Biochemist: The target is a bacterial polymerase beta nucleotidyltransferase domain-containing protein: MRIMSQDIRAYLSESMQSDLNKVLSVLEKYDAEKVIVYGSVARGDYKDESDLDICVEGLDNEYFFMALAECMMASEHSVSMTDMSNASGYFRERILRKGKTVYERNRFEKRSGIRAGESEQSV

The starting antibody Fv is: VH: QVQLVQSGAEVKKPGSSVKVSCKASGYTSTNYYMNWVRQAPGQGLEYLGIIIAKIGVANYNEKFKGRVTITADKSTSTAYMELSSLRSEDTAVYYCARDLLLRDDARPGLDVWGQGTMVTVSS VL: DVVMTQSPLSLPVTLGQPASISCRSSQSLVHSDGKTYLYWFQQRPGQSPRRLIYQVSNRDSGVPDRFSGSGSGTDFTLKISRVEAEDVGVYYCMQSKKLPLTFGQGTKLEIK

Predicted complex (target, then binder):
Amino acid sequence: MRIMSQDIRAYLSESMQSDLNKVLSVLEKYDAEKVIVYGSVARGDYKDESDLDICVEGLDNEYFFMALAECMMASEHSVSMTDMSNASGYFRERILRKGKTVYERNRFEKRSGIRAGESEQSV
Amino acid sequence: QVQLVQSGAEVKKPGSSVKVSCKASGYTSTNYYMNWVRQAPGQGLEYLGIIIAKIGVANYNEKFKGRVTITADKSTSTAYMELSSLRSEDTAVYYCARDLLLRDDARPGLDVWGQGTMVTVSS
Amino acid sequence: DVVMTQSPLSLPVTLGQPASISCRSSQSLVHSDGKTYLYWFQQRPGQSPRRLIYQVSNRDSGVPDRFSGSGSGTDFTLKISRVEAEDVGVYYCMQSKKLPLTFGQGTKLEIK
Repeated sequence: MRIMSQDIRAYLSESMQSDLNKVLSVLEKYDAEKVIVYGSVARGDYKDESDLDICVEGLDNEYFFMALAECMMASEHSVSMTDMSNASGYFRERILRKGKTVYERNRFEKRSGIRAGESEQSV
Repeated sequence: QVQLVQSGAEVKKPGSSVKVSCKASGYTSTNYYMNWVRQAPGQGLEYLGIIIAKIGVANYNEKFKGRVTITADKSTSTAYMELSSLRSEDTAVYYCARDLLLRDDARPGLDVWGQGTMVTVSS
Repeated sequence: DVVMTQSPLSLPVTLGQPASISCRSSQSLVHSDGKTYLYWFQQRPGQSPRRLIYQVSNRDSGVPDRFSGSGSGTDFTLKISRVEAEDVGVYYCMQSKKLPLTFGQGTKLEIK
């Protein structure tokens, strides 16, 4: 299941939105748990030639190279991808404070009981 | 239709470096992997590493522990493999092998191979 | 690393007879996408390797239909229904589920 921040959707161009959707489809295929956009796209001050900067959580190390390759081939914008476990210091702080979560897998919601099968109208 | 043409044979002394080139002809896409594989005389195939040609990002077999550097020059459709601190055990034929990154599969399958470059390390 | 084990390592065959080469992986080659990343290569004497089969059973373009691949999980087989003189060479299996890519030891096919 894919979650897109309402803030980021308000300013994405069609081309950036298309590329982000393609990147998210790849990362979902590789069973990533969470995807965060940071940098100029997350701030909303990006240009058409700006990088798509993403940070992932829950992506097995054995798949990281392949997932990166597939994201980059799917996107016309340059993609920079970092695993959160490898982010540290000021860089990690910026991601955590200023990044926008654009995908999070639903299985972390099981504390409230069953979230699967909720009506489509509840969105 | 696609051909990979490698640089010529080399004779090297122990402790030196070698750089083998691999030029793609009949193919203009930058959406591919270039892999490097070697074969010592009378022996099997051993994987060295891979590069995503479009972005220059490489992944290496840990066995070589920083002795291998793989690069690509998009403007000339040429990939390079450099092996440093050569030993007699590095005597082998070195192959490049390409994979297209396709929508339905981004894993390396080594679909097109170069002719091989013999590297002889002798004192 | 995923270990790939081939048998036999030497395979003398009479022309026109079938040949069978086994490959076993140290772990399942099935990826979460449902595909199995097992490949077969042929290396004729003095030549570069050539891919024959991708993803267990799919023949590459130009590969004769006497070559077939099968198997699942960790156990795979390459078959040649009727060996021809041009089939002489060394055959390798390879896995592409994990980096580094790893190969079997090779099976040398010879005509008796």

Structural biologist: All structures and binding effects here are inferred by computation rather than observed.

Biochemist: Take H:I50F with H:R107W, numbering sequentially along the heavy (H:) and light (L:) chains and leaving target residues unprefixed. Is binding tighter, looser or the same?

Structural biologist: Looser, by prediction. H:I50 in CDR-H2 originally rests against F65, and H:R107 in CDR-H3 against M66. Larger aromatic side chains may crowd this hydrophobic patch, but the mutant has no reliable pose to show that.

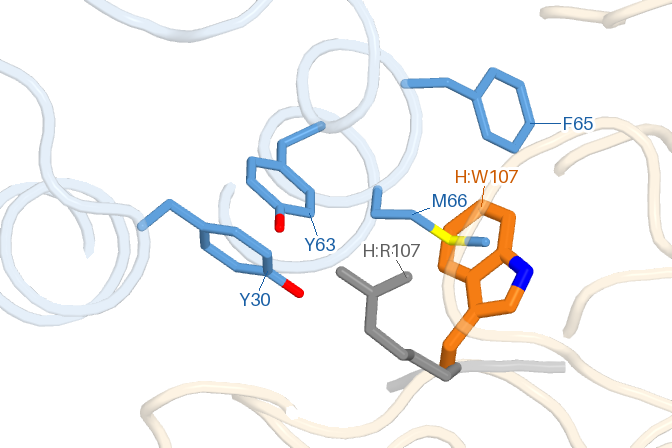
H:R107W is overlaid on the earlier pose near Y30, Y63, F65 and M66, with the old side chain gray, the new one orange and target residues blue. Only one of the repeated predictions is pictured each time, with dashes for its possible hydrogen bonds; the discussion ignores those that don't recur across predictions.

Biochemist: Is H:N59M with L:L99I an improvement over the running best?

Structural biologist: No, it's a predicted step backward. H:N59 in CDR-H2 touches F65, while L:L99 in CDR-L3 meets F65 and M66. The mutant's contacts are uncertain. Both replacements are hydrophobic, so matching the patch's oily character is apparently not enough.

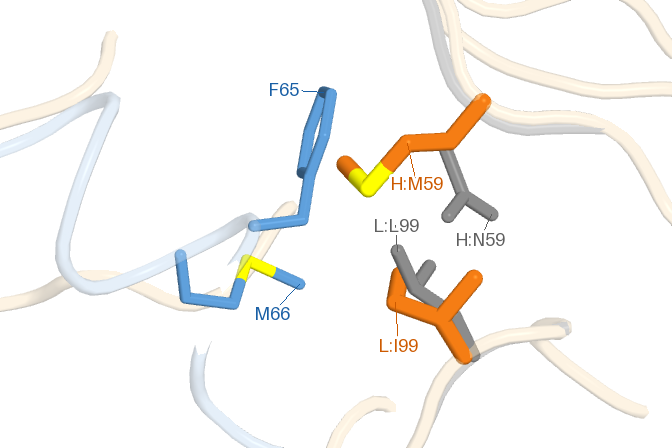
H:N59M and L:L99I are overlaid on the earlier pose beside F65 and M66.

Biochemist: What happens to binding with H:V57I and H:L101I?

Structural biologist: Predicted binding increases, making this the running best. H:V57 in CDR-H2 reaches only F65, whereas isoleucine, one carbon larger, also reaches L68, A69 and M72. H:I101 in CDR-H3 keeps leucine's contact with M73. The binder repositions: H:I55 gains A69 and M73, and H:Y33 trades F65 and A69 for M66. Broader hydrophobic coverage of the helix probably helps, though neither replacement can take sole credit.

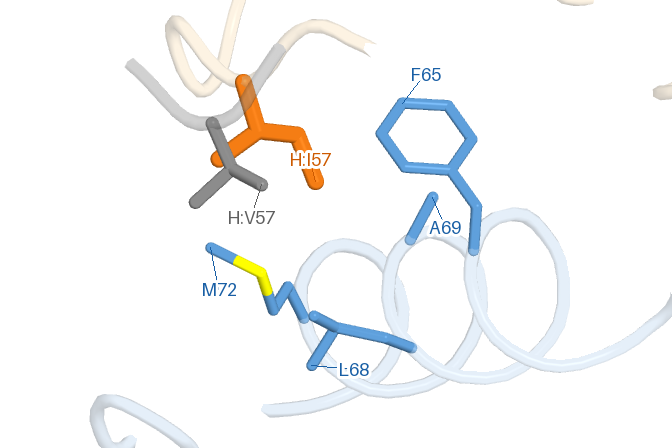
H:V57I is shown with F65, L68, A69 and M72.

Biochemist: Suppose H:I52T and L:K98Y are introduced. What follows?

Structural biologist: Binding is expected to weaken sharply. H:I52 in CDR-H2 lies against F65. L:K98 in CDR-L3 forms salt bridges with D60 and E62 and touches Y63. The mutant cannot be placed reliably, but threonine offers less hydrophobic surface and tyrosine lacks the positive charge, so either could hurt.

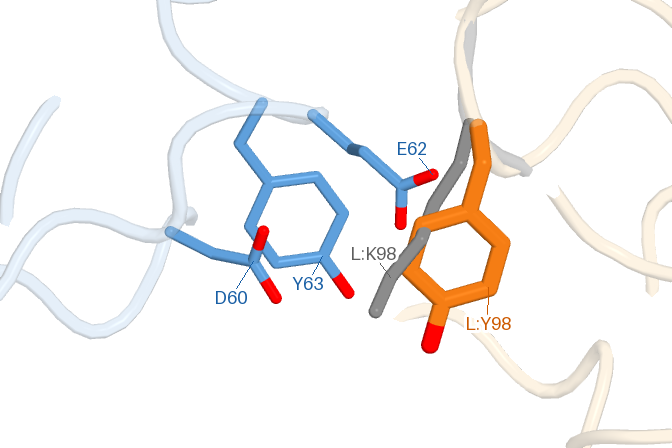
L:K98Y is overlaid on the earlier pose near D60, E62 and Y63.

Biochemist: What's the verdict on H:A53P: tighter, looser or the same?

Structural biologist: Tighter in the model, so it carries forward. Neither alanine nor proline at this CDR-H2 position touches the target consistently, though L:H31 gains a contact with K29. Proline may stiffen the loop in a useful shape.

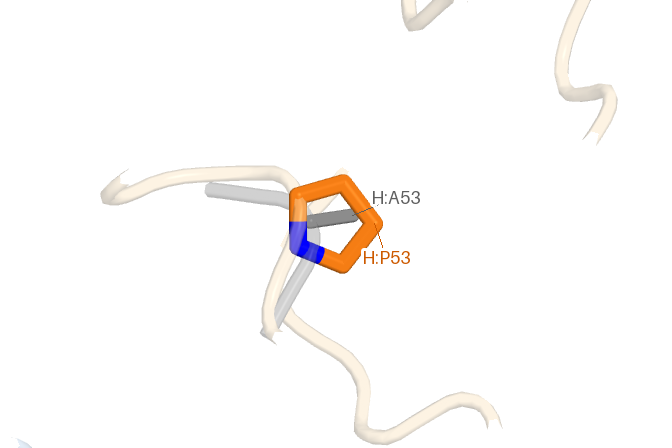
H:A53P is shown with the old binder overlaid on the new pose and no target residue close enough to draw.

Biochemist: Does H:I57R with L:K98S improve on the running best?

Structural biologist: No, the prediction is a large step backward. Arginine gives up isoleucine's hold on F65, L68, A69 and M72. Serine loses lysine's salt bridge to D60 and its packing against E62 and Y63. The pose moves, and H:R107 loses a hydrogen bond to Y30. Adding charge at a hydrophobic patch and removing it at an acidic one are both plausible costs.

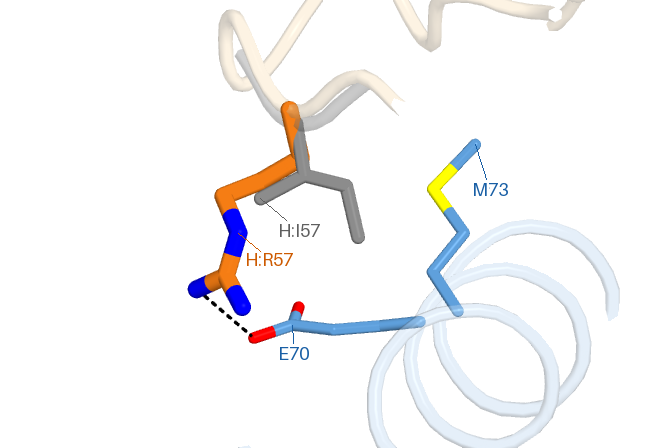
H:I57R is shown near E70 and M73, with the old binder overlaid on the new pose.

Biochemist: How does binding respond to H:Y33D with H:I55W?

Structural biologist: Computed binding decreases steeply. H:Y33 in CDR-H1 leans on M66, and H:I55 in CDR-H2 covers A69, M72 and M73. No trustworthy pose emerges for the mutant. Aspartate probably suits this nonpolar surface poorly, and tryptophan may be too bulky.

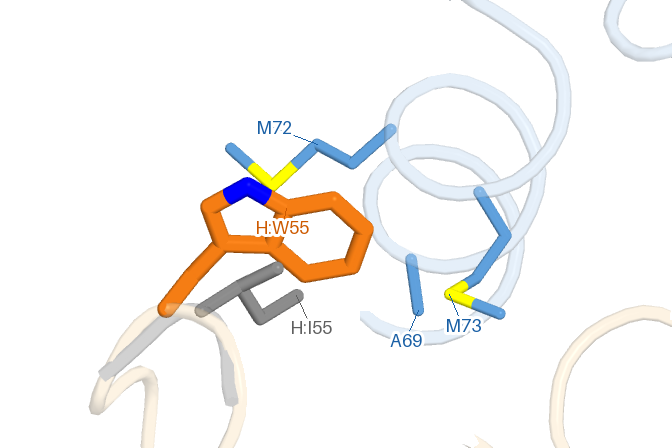
H:I55W is shown with A69, M72 and M73.

Biochemist: Suppose H:D99G goes in. What happens?

Structural biologist: Binding is predicted to weaken greatly. This CDR-H3 position has no lasting target contact before or after, yet the binder shifts. H:I55 and H:I101 both lose M73, while H:I52 gains A69. That suggests an indirect effect through loop shape.

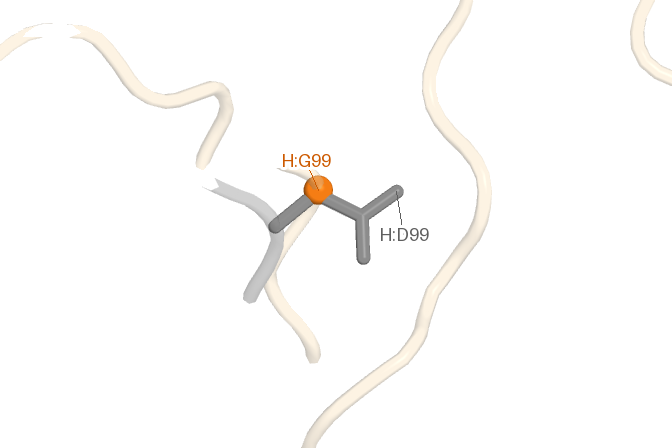
H:D99G is shown with no target residue close enough to draw.

Biochemist: Give a verdict on H:R103G with H:G109A: tighter, looser or the same?

Structural biologist: Tighter, the prediction says, and both join the running best. Neither CDR-H3 position steadily touches the target in either version, so the contacts don't explain the gain.

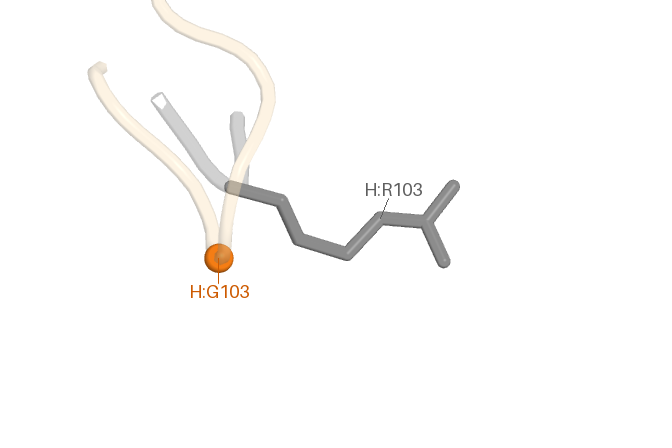
H:R103G is shown with no target residue in drawing range.

Biochemist: Is H:Y33L with L:K98R an improvement?

Structural biologist: No, it's a major setback in modelled binding. Tyrosine sits against M66, whereas leucine only grazes M66 and A69. Arginine forms a salt bridge with E62 in place of lysine's with D60, and hydrogen-bonds to Y63. Meanwhile, H:I55 loses A69 and M73, and H:I57 loses A69, which H:I52 picks up. The new polar contacts seemingly cannot offset the thinner packing.

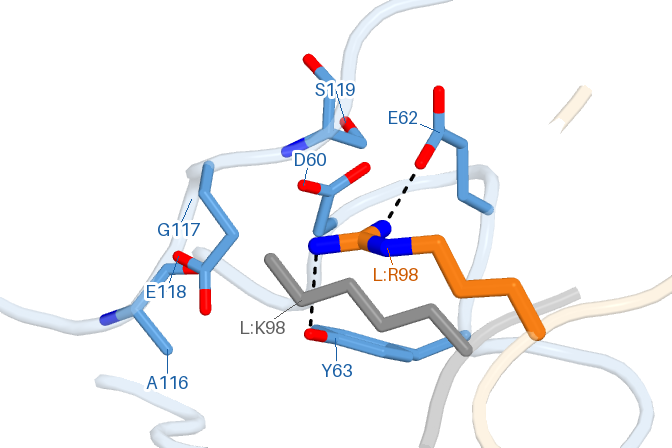
L:K98R is shown with target residues including D60, E62 and Y63.

Biochemist: What does H:D99G do to binding now that CDR-H3 has changed?

Structural biologist: Predicted binding again decreases sharply. Neither residue engages the target directly, but the pose moves. H:Y33 swaps M66 for F65 and A69, and A69 passes from H:I55 and H:I57 to H:I52. Aspartate may be supporting this version of the loop.

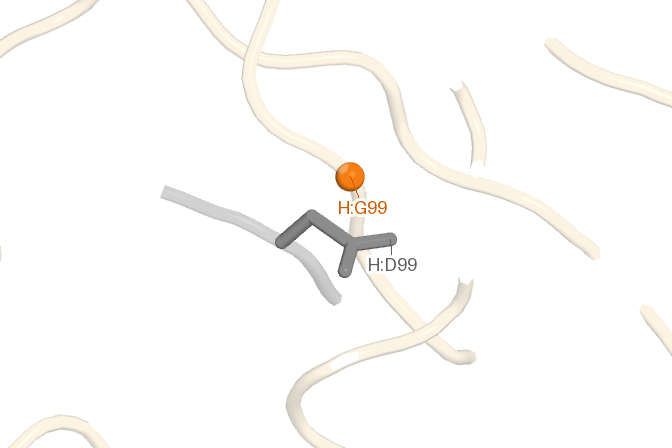
H:D99G is shown without target residues, none being close enough to draw.

Biochemist: Suppose the replacement is H:I55Y. What then?

Structural biologist: Binding is expected to weaken. Tyrosine keeps isoleucine's contacts with M72 and M73 but loses A69, although H:Y33 gains M73. A branched aliphatic side chain seems to fit this stretch of helix better than a flat ring.

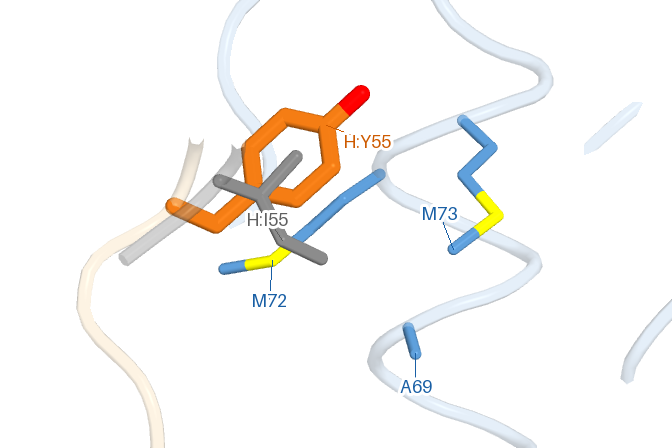
H:I55Y is shown with A69, M72 and M73.

Biochemist: Is H:I50F with L:H31W tighter, looser or the same?

Structural biologist: Much looser, by prediction. H:I50 meets F65, and L:H31 in CDR-L1 lies against K29 and Y30. Both replacements add bulk and may crowd those sites, though the mutant's placement is uncertain. H:I50F features in both this loss and an earlier one, but never alone.

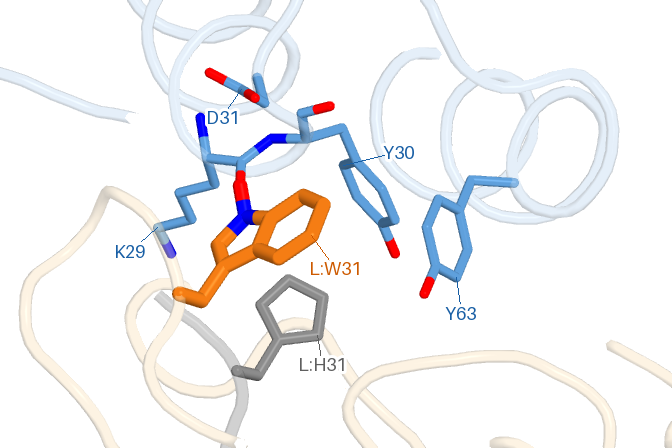
L:H31W is shown with K29, Y30, D31 and Y63.

Biochemist: Does H:P53A with H:I57V beat the running best?

Structural biologist: No, predicted binding falls a long way, with no dependable pose. Both replacements restore starting residues. They plausibly sacrifice proline's rigidity and isoleucine's reach across F65, L68, A69 and M72, in unknown shares.

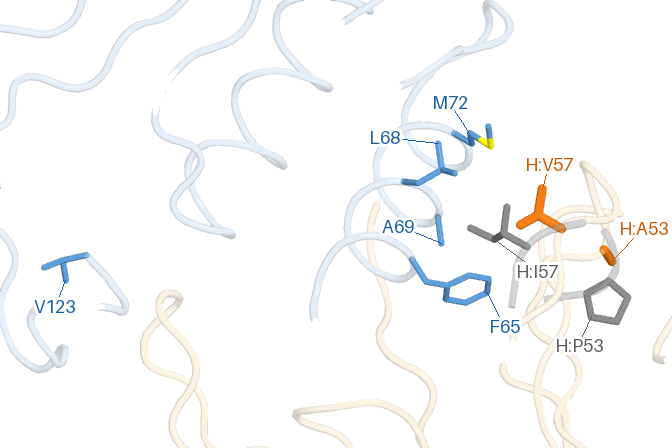
H:I57V and H:P53A are shown with target residues including F65, L68, A69 and M72.

Biochemist: What happens to binding with H:D99G and H:R107G together?

Structural biologist: Computed binding increases, and both are kept. Neither glycine holds a steady target contact, and H:R107's hydrogen bond to Y30 disappears. As the binder resettles, H:Y33 moves from M66 to F65 and A69, H:I52 gains A69, and H:I55 loses A69 and M73. H:D99G alone gives similar changes but fares badly, so these contacts don't explain the reversal. Perhaps the loop needs the aspartate only while that arginine's charge is present. The effect of H:R107G alone is unknown.

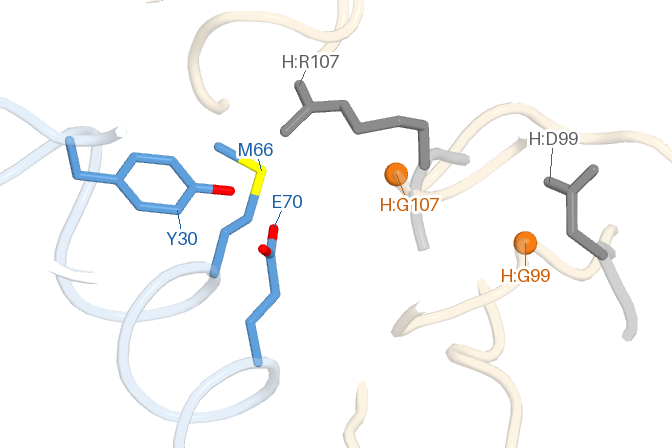
H:R107G and H:D99G are shown with Y30, M66 and E70.

Biochemist: Which design is best overall?

Structural biologist: That one, which is predicted to bind far better than the start. It carries H:A53P, H:V57I, H:D99G, H:L101I, H:R103G, H:R107G and H:G109A: VH: QVQLVQSGAEVKKPGSSVKVSCKASGYTSTNYYMNWVRQAPGQGLEYLGIIIPKIGIANYNEKFKGRVTITADKSTSTAYMELSSLRSEDTAVYYCARGLILGDDAGPALDVWGQGTMVTVSS VL: DVVMTQSPLSLPVTLGQPASISCRSSQSLVHSDGKTYLYWFQQRPGQSPRRLIYQVSNRDSGVPDRFSGSGSGTDFTLKISRVEAEDVGVYYCMQSKKLPLTFGQGTKLEIK

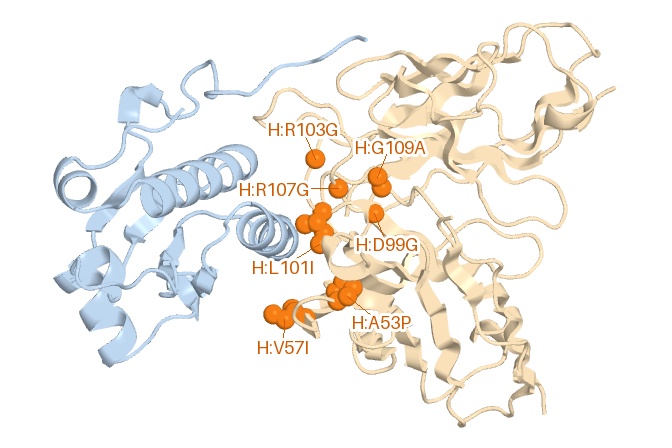
The final complex has the target pale blue, the binder pale orange and side chains that differ from the start as orange spheres.

Biochemist: So what does this target want from a binder?

Structural biologist: The predictions favor closely fitted, mostly aliphatic coverage of the helix from F65 to A74. H:Y33, H:I50, H:I52, H:I57, H:N59 and L:L99 surround F65. H:P108 and L:L99 meet M66, H:I55 meets M72, and H:I101 and H:L102 cover E70 and M73.

At the polar edge, they favor complementary partners: L:K98 pairs with E62, L:D33 with K29, and L:S32 and L:Y37 hydrogen-bond to D31 and K29, respectively. Away from the contacts, they favor H:P53, H:G103 with H:A109, and H:G99 when H:G107 accompanies it.

They argue against tyrosine in place of H:I55, and against H:D99G alone. The paired mutants also suggest, less conclusively, avoiding extra aromatic bulk, new charges on the hydrophobic patch and replacements of L:K98.